# A nanobody around a loop phenylalanine

A phenylalanine on a loop of the target, a DUF6984 domain-containing protein from Gammaproteobacteria, sits among side chains from the starting nanobody's framework and all three of its binding loops (CDRs). Every structure and outcome here is computed, and none is confirmed by experiment.

Target: MRSPSSKEVQILSLLLKKAGLDFCATTLEVEPMNDGRMGSLKIGKNHELRSFGSQVAEEQYTDNDGVPFIASLYLDKEGMPYELDIWKVDFSETEVLNGNS

Starting nanobody: QVQLVESGGGLVQPGGSLRLSCAASRSISSFYAMGWYRQAPGKERESVASHLSDGTTYYADSVKGRFTISRDNAKNTVYLQMNSLKPEDTAVYYCTTGDYLYLRRSWGQGTQVTVSS

Predicted starting complex, target first:
């Protein structure tokens, strides 16, 4: 687990605000998912012991190569942040999340 | 929500060919994007090929010129034609689709491709 990057905090903070959830994105612990470097994250400890509950927010962005990607915030069944899903629409690597600034 | 079933994998010799198929378990009018991923043992899952609704395609450098993604609208099926196969193409291959209407993507069980002498 690690702290979120600056770009990850920006995305998570927006989604938490849209969902009306009072969590601080900088205090979340995250781990990259095996999604081909699109940028999806597991959120919080014991992810494998927790279950998907619901999607509570989403937002569309445009990556540096002009291709859109969709960021979605998921909660577990207990209502805690569970996953950040990143779907870049052509399934390529999300440059803004994996490149240098 | 959408179930995807990959098939067409198998054991082939280097230089051989395989055609993978991906069928949706439900009736789907259209997808914005279709793609193939693969994962070799001990490695991260990687994008192999994708096809957008506007006809744009992407191929990983390691497969460009050897693999072709396509679809058959009559059969509601997406294909990955794999030619000139190499041992490093050995992996489980997964199909995925993307649509703005879906809340969470799922991954199928995949189909094993083994390229070995």

That residue is target Phe91. Numbering is sequential along each chain, not by an antibody scheme. All replacements are in the nanobody, and each mutant is built from and compared with the best design so far.

## CDR3 and the target's strands

Q: CDR1 Gly35 grazes target Phe91, while CDR3 Arg104 lies against target Phe52 and Tyr74 and salt-bridges Glu83. True or false: Gly35→Ile with Arg104→Gly is predicted to outperform the start.

A: False, it underperforms, with no reliable pose. Glycine may forfeit useful packing and charge pairing, or isoleucine may crowd Phe91.

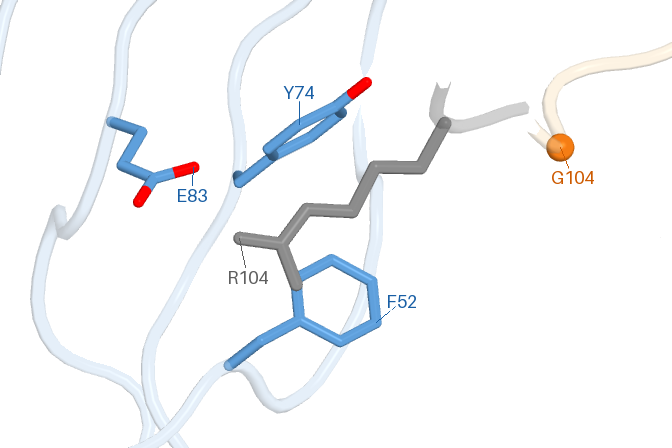
Arg104→Gly, with the old side chain gray, the new residue orange and target Phe52, Tyr74 and Glu83 blue. The close-ups each come from a single predicted structure, whose polar contacts are dashed; the text counts only contacts that most of the models share.

Q: In CDR3, Tyr100 rests on target Ile70 and Trp87, and Tyr102 has no steady partner. Does Tyr100→Val with Tyr102→Leu enhance predicted binding?

A: No, it diminishes it, and the placement is uncertain. Valine may be too short to cover that hydrophobic patch.

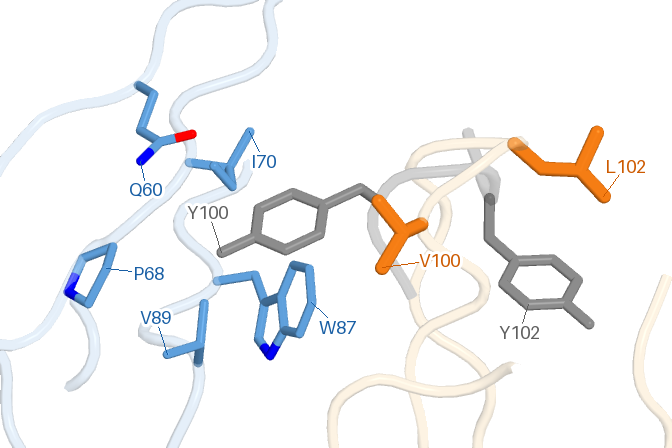
Tyr100→Val and Tyr102→Leu, overlaid on the earlier pose near target Ile70 and Trp87.

Q: CDR3 Leu103 brushes target Tyr74, while Arg105 salt-bridges target Asp85 and hydrogen-bonds to the Ile86 backbone. Is Leu103→Tyr with Arg105→Met expected to enhance or reduce affinity?

A: It is expected to reduce it. No dependable pose emerges, so contacts cannot tell us which replacement is responsible.

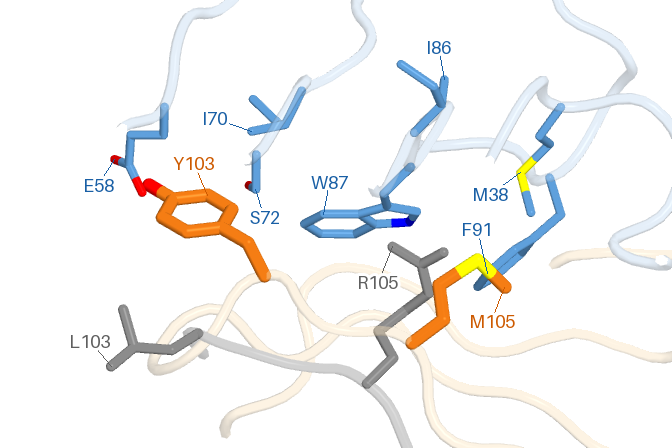
Arg105→Met and Leu103→Tyr, with target Glu58, Ile70, Ile86 and Trp87.

## Around target Trp87, Asp90 and Phe91

Q: CDR2 Ser50 touches target Asp90 and Phe91, hydrogen-bonding to the Asp90 backbone, and CDR3 Gly98 grazes target Trp87 and Phe91. Would Ser50→Tyr with Gly98→Gln make a stronger or weaker binder?

A: Far weaker, by prediction, with no settled pose. Both replacements add bulk beside Phe91, where room is probably scarce.

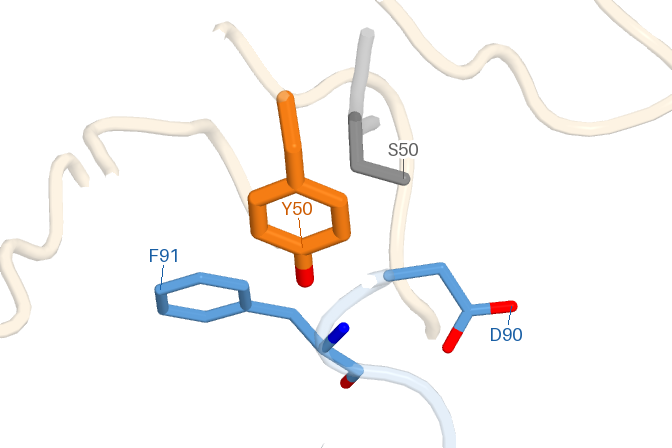
Ser50→Tyr beside target Asp90 and Phe91.

Q: Like its neighbour Gly98, nanobody Asp99 only skims target Trp87. With Gly98→Ser and Asp99→Gly, would the modelled nanobody hold on more firmly?

A: No, about as firmly as before, and the mutant is not kept. In a different pose, Ser98 meets target Ile70 and Trp87, and the Gly99 backbone hydrogen-bonds to target Glu58. These gains may merely offset what the shift costs.

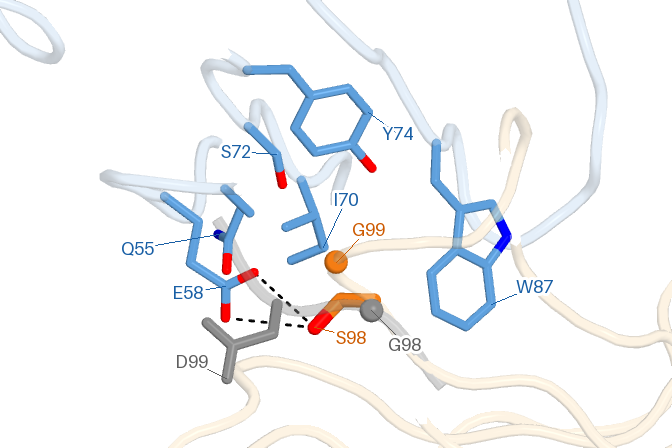
Gly98→Ser and Asp99→Gly, with the old binder laid onto the new pose near target Glu58, Ile70 and Trp87.

Q: Nanobody Ser50 bonds to the target Asp90 backbone, and nearby Leu52 lightly touches target Val89 and Asp90. True or false: Ser50→Tyr with Leu52→Glu is predicted to beat the best design so far.

A: False, it does worse and cannot be placed reliably. Tyrosine likely disrupts serine's hydrogen bond, and glutamate may repel Asp90.

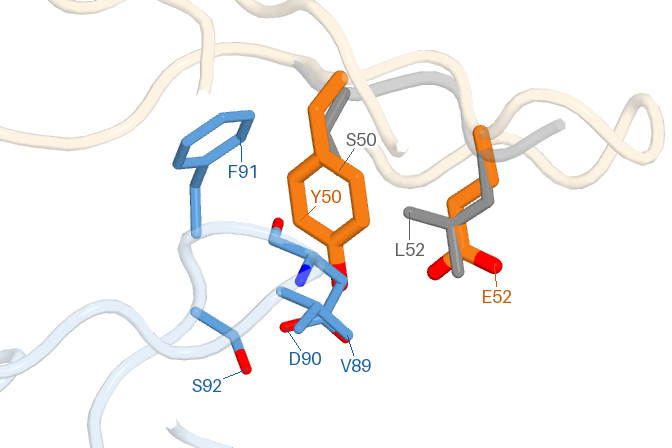
Ser50→Tyr and Leu52→Glu, overlaid on the earlier pose near target Val89, Asp90 and Phe91.

Q: In CDR1, Tyr32 leans on target Trp87 and Val89, and Gly35 borders target Phe91. Is computed binding enhanced by Tyr32→Met with Gly35→Trp?

A: No, it is diminished, and the pose is unresolved. Methionine lacks tyrosine's flat packing face, and tryptophan may not fit glycine's space.

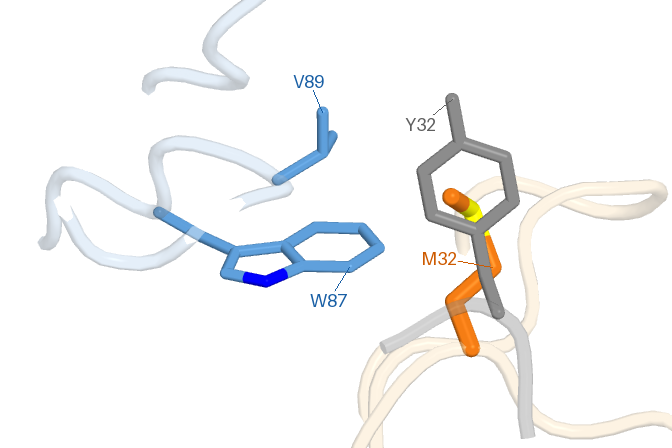
Tyr32→Met beside target Trp87 and Val89.

Q: CDR2 Asp54 makes no lasting contact, whereas Tyr100 covers target Ile70 and Trp87. Should we expect Asp54→Gly with Tyr100→Glu to raise or lower affinity?

A: The expectation is lower affinity, with no trustworthy pose. A charge against hydrophobic side chains is a plausible cost, though glycine could also loosen CDR2.

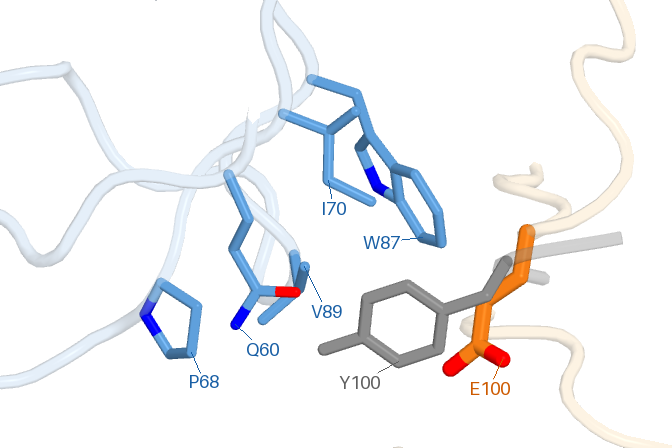
Tyr100→Glu near target Ile70, Trp87 and Val89.

Q: Consider again nanobody Tyr32, on target Trp87 and Val89, and Gly35, beside target Phe91. Would you call Tyr32→Trp with Gly35→Pro a stronger or weaker binder?

A: It is predicted to be weaker, and its contacts are uncertain. Proline may distort the backbone, or the larger ring may fit poorly.

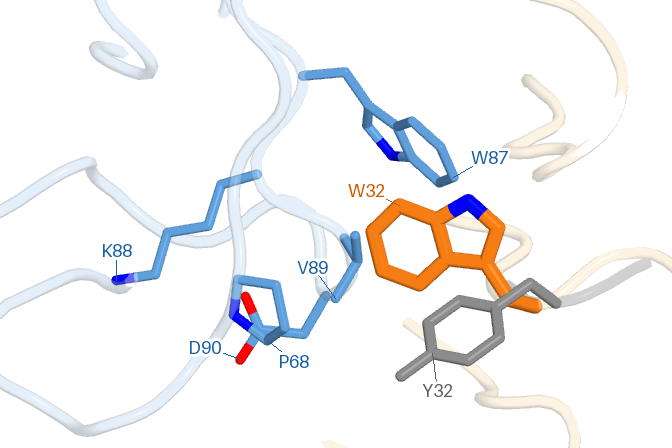
Tyr32→Trp, overlaid on the earlier pose near target Trp87 and Val89.

Q: Nanobody Gly35 and Leu103 make glancing contact with target Phe91 and Tyr74, respectively. Would Gly35→Tyr with Leu103→Phe grip more firmly?

A: No, the computed grip is less firm, with no clear pose. Every mutant enlarging Gly35 has lost ground, suggesting limited space, although each carries another replacement.

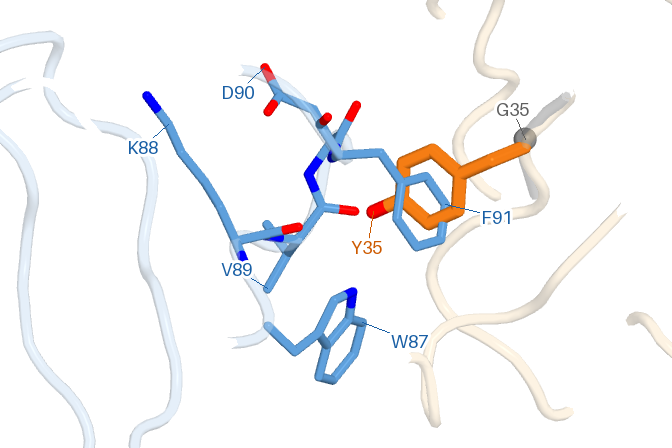
Gly35→Tyr, overlaid on the earlier pose near target Trp87 and Phe91.

## The flanks of CDR2 and CDR3

Q: CDR3 Thr97 grazes target Phe91, and Arg104 engages target Phe52, Tyr74 and Glu83. True or false: Thr97→Ile with Arg104→Met is predicted to bind better than the start.

A: False, predicted binding is worse, and no pose is reliable. Methionine is long but uncharged, so losing the Glu83 salt bridge may matter.

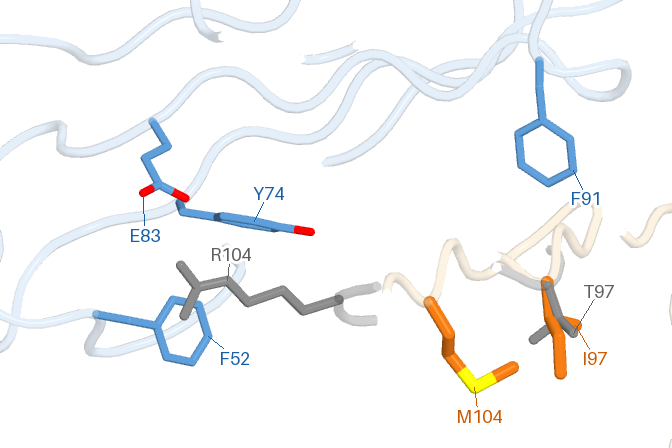
Arg104→Met and Thr97→Ile, overlaid on the earlier pose near target Phe52, Tyr74, Glu83 and Phe91.

Q: CDR2 Tyr58 has no steady partner, and CDR3 Asp99 skims target Trp87. Does Tyr58→Arg with Asp99→Ser enhance predicted binding?

A: Yes, greatly, and this becomes the best design so far. Arg58 lies against target Asp90 and Ser92, Ser99 still only skims Trp87, and nanobody Tyr102 now reaches target Glu58. Both replacements make the nanobody more positive, which may suit this acidic site, but neither is tested alone.

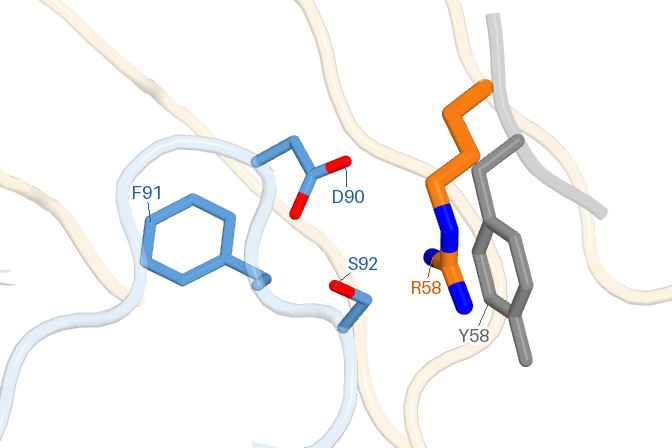
Tyr58→Arg beside target Asp90, Phe91 and Ser92.

Q: Nanobody Ser50 contacts target Asp90 and Phe91, while Arg105 bonds to target Asp85 and Ile86 and rests on Trp87. Is Ser50→Ile with Arg105→Ile expected to enhance or reduce affinity?

A: It is expected to reduce it sharply, leaving no dependable pose. As with tyrosine, a bulkier residue at position 50 may sacrifice the backbone hydrogen bond, though the pair does not isolate this.

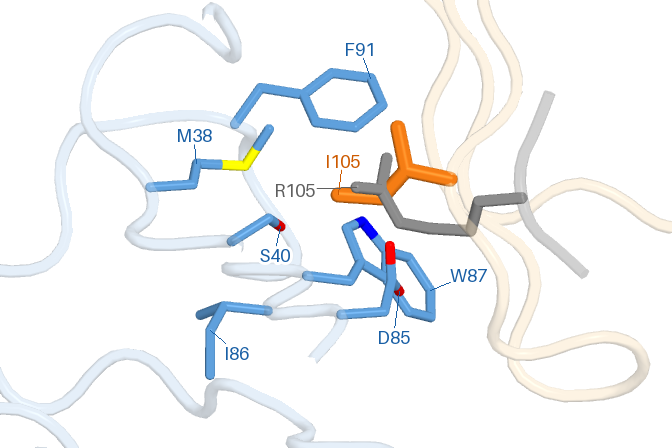
Arg105→Ile near target Asp85, Ile86 and Trp87.

Q: Nanobody Gly35 borders target Phe91, and Tyr100 covers target Ile70 and Trp87. Would Gly35→Ile with Tyr100→Leu give a stronger or weaker binder?

A: A far weaker one is predicted, with uncertain placement. Crowding at position 35, loss of the ring at 100, or both could explain it.

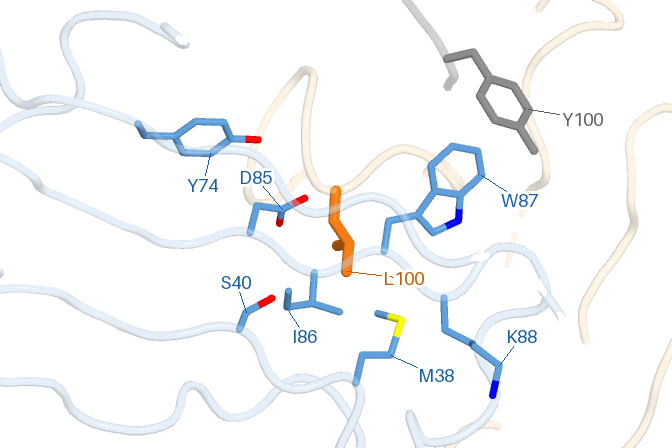
Tyr100→Leu, overlaid on the earlier pose with target Tyr74, Ile86 and Trp87.

Q: Nanobody Ser50 bonds to the target Asp90 backbone, and Arg104 pairs with target Glu83 beside Phe52 and Tyr74. With Ser50→Arg and Arg104→Ile, would the modelled hold be firmer?

A: No, it is far less firm, with no settled pose. Arginine may be too large at position 50 despite the nearby acid, and isoleucine cannot form a salt bridge.

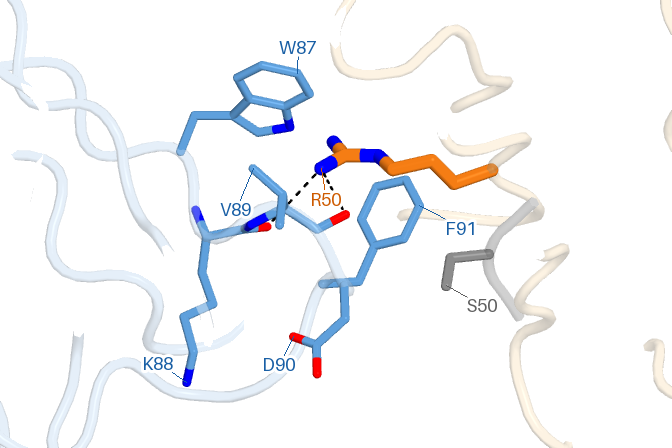
Ser50→Arg near target Val89, Asp90 and Phe91.

Q: Nanobody Thr97 grazes target Phe91, and Arg105 contacts target Asp85, Ile86 and Trp87. True or false: Thr97→Tyr with Arg105→Ile is predicted to outperform the best design so far.

A: True, and both replacements are carried forward. Tyr97 still only grazes Phe91, and Ile105 keeps the Trp87 contact but loses arginine's polar bonds. Nanobody Leu103 now settles against target Glu58, Ile70 and Trp87, while nanobody Ala33 leaves Trp87 and Tyr102 leaves Glu58. Better hydrophobic packing of CDR3 may outweigh the lost salt bridge. The result also points to Ser50→Ile as the likelier liability in the earlier Ile105 mutant.

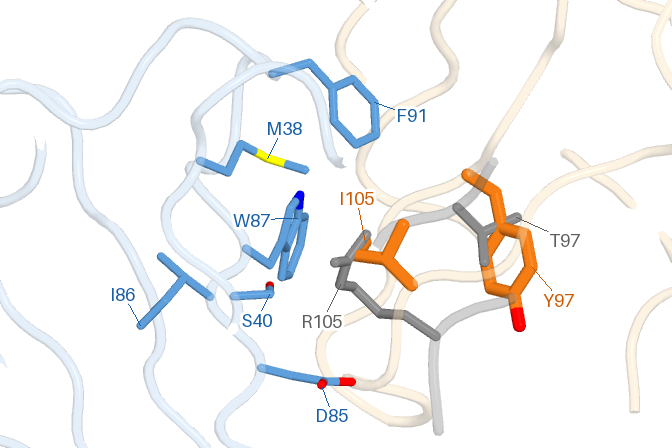
Arg105→Ile and Thr97→Tyr, with target Asp85, Trp87 and Phe91.

Q: Nanobody Tyr97 brushes target Phe91, and Gly98 lightly touches target Trp87 and Phe91. Is computed binding enhanced by Tyr97→Met with Gly98→Val?

A: No, it is greatly diminished, and the pose is unresolved. Branched valine may crowd the target's rings or strain CDR3, and losing tyrosine may contribute.

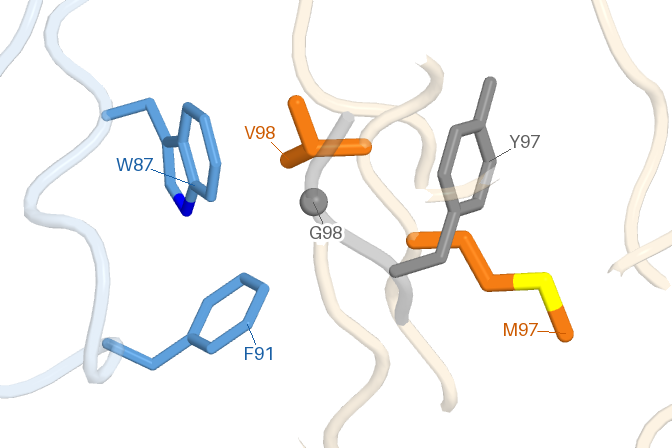
Gly98→Val and Tyr97→Met beside target Trp87 and Phe91.

## The whole interface

The overall best design carries Tyr58→Arg, Thr97→Tyr, Asp99→Ser and Arg105→Ile. It is predicted to bind far better than the start, with moderate confidence in its modelled interface.

Final nanobody: QVQLVESGGGLVQPGGSLRLSCAASRSISSFYAMGWYRQAPGKERESVASHLSDGTTRYADSVKGRFTISRDNAKNTVYLQMNSLKPEDTAVYYCTYGSYLYLRISWGQGTQVTVSS

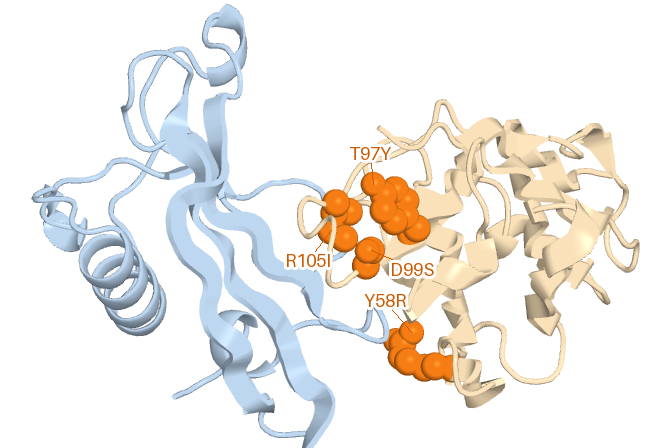
The final complex, with the target pale blue, the nanobody pale orange and side chains that differ from the start as orange spheres.

The predictions favor a binder that surrounds target Phe91 with Ala33, Tyr37, Ser50 and Thr96, using the hydroxyls of Tyr37, Ser47 and Ser50 to bond to that loop's backbone. Target Trp87 and its neighbours suit aromatic side chains at nanobody positions 32 and 100 and aliphatic ones at 103 and 105, the last alongside Tyr97. The salt bridge to target Asp85 appears dispensable in that setting.

At the edges, the predictions favor keeping nanobody Arg104 against target Phe52, Tyr74 and Glu83, and combining nanobody Arg58, beside target Asp90, with a neutral Ser99. Framework Gln39, Glu44, Arg45 and Trp107 meet the target loop from Asn34 to Arg37, although no mutant tests them.

They disfavor bulk at nanobody positions 35 and 50, glutamine or valine at 98, and replacing Tyr32, Tyr100 or Arg104. Because every mutant pairs two replacements, each of these single-position preferences remains an inference.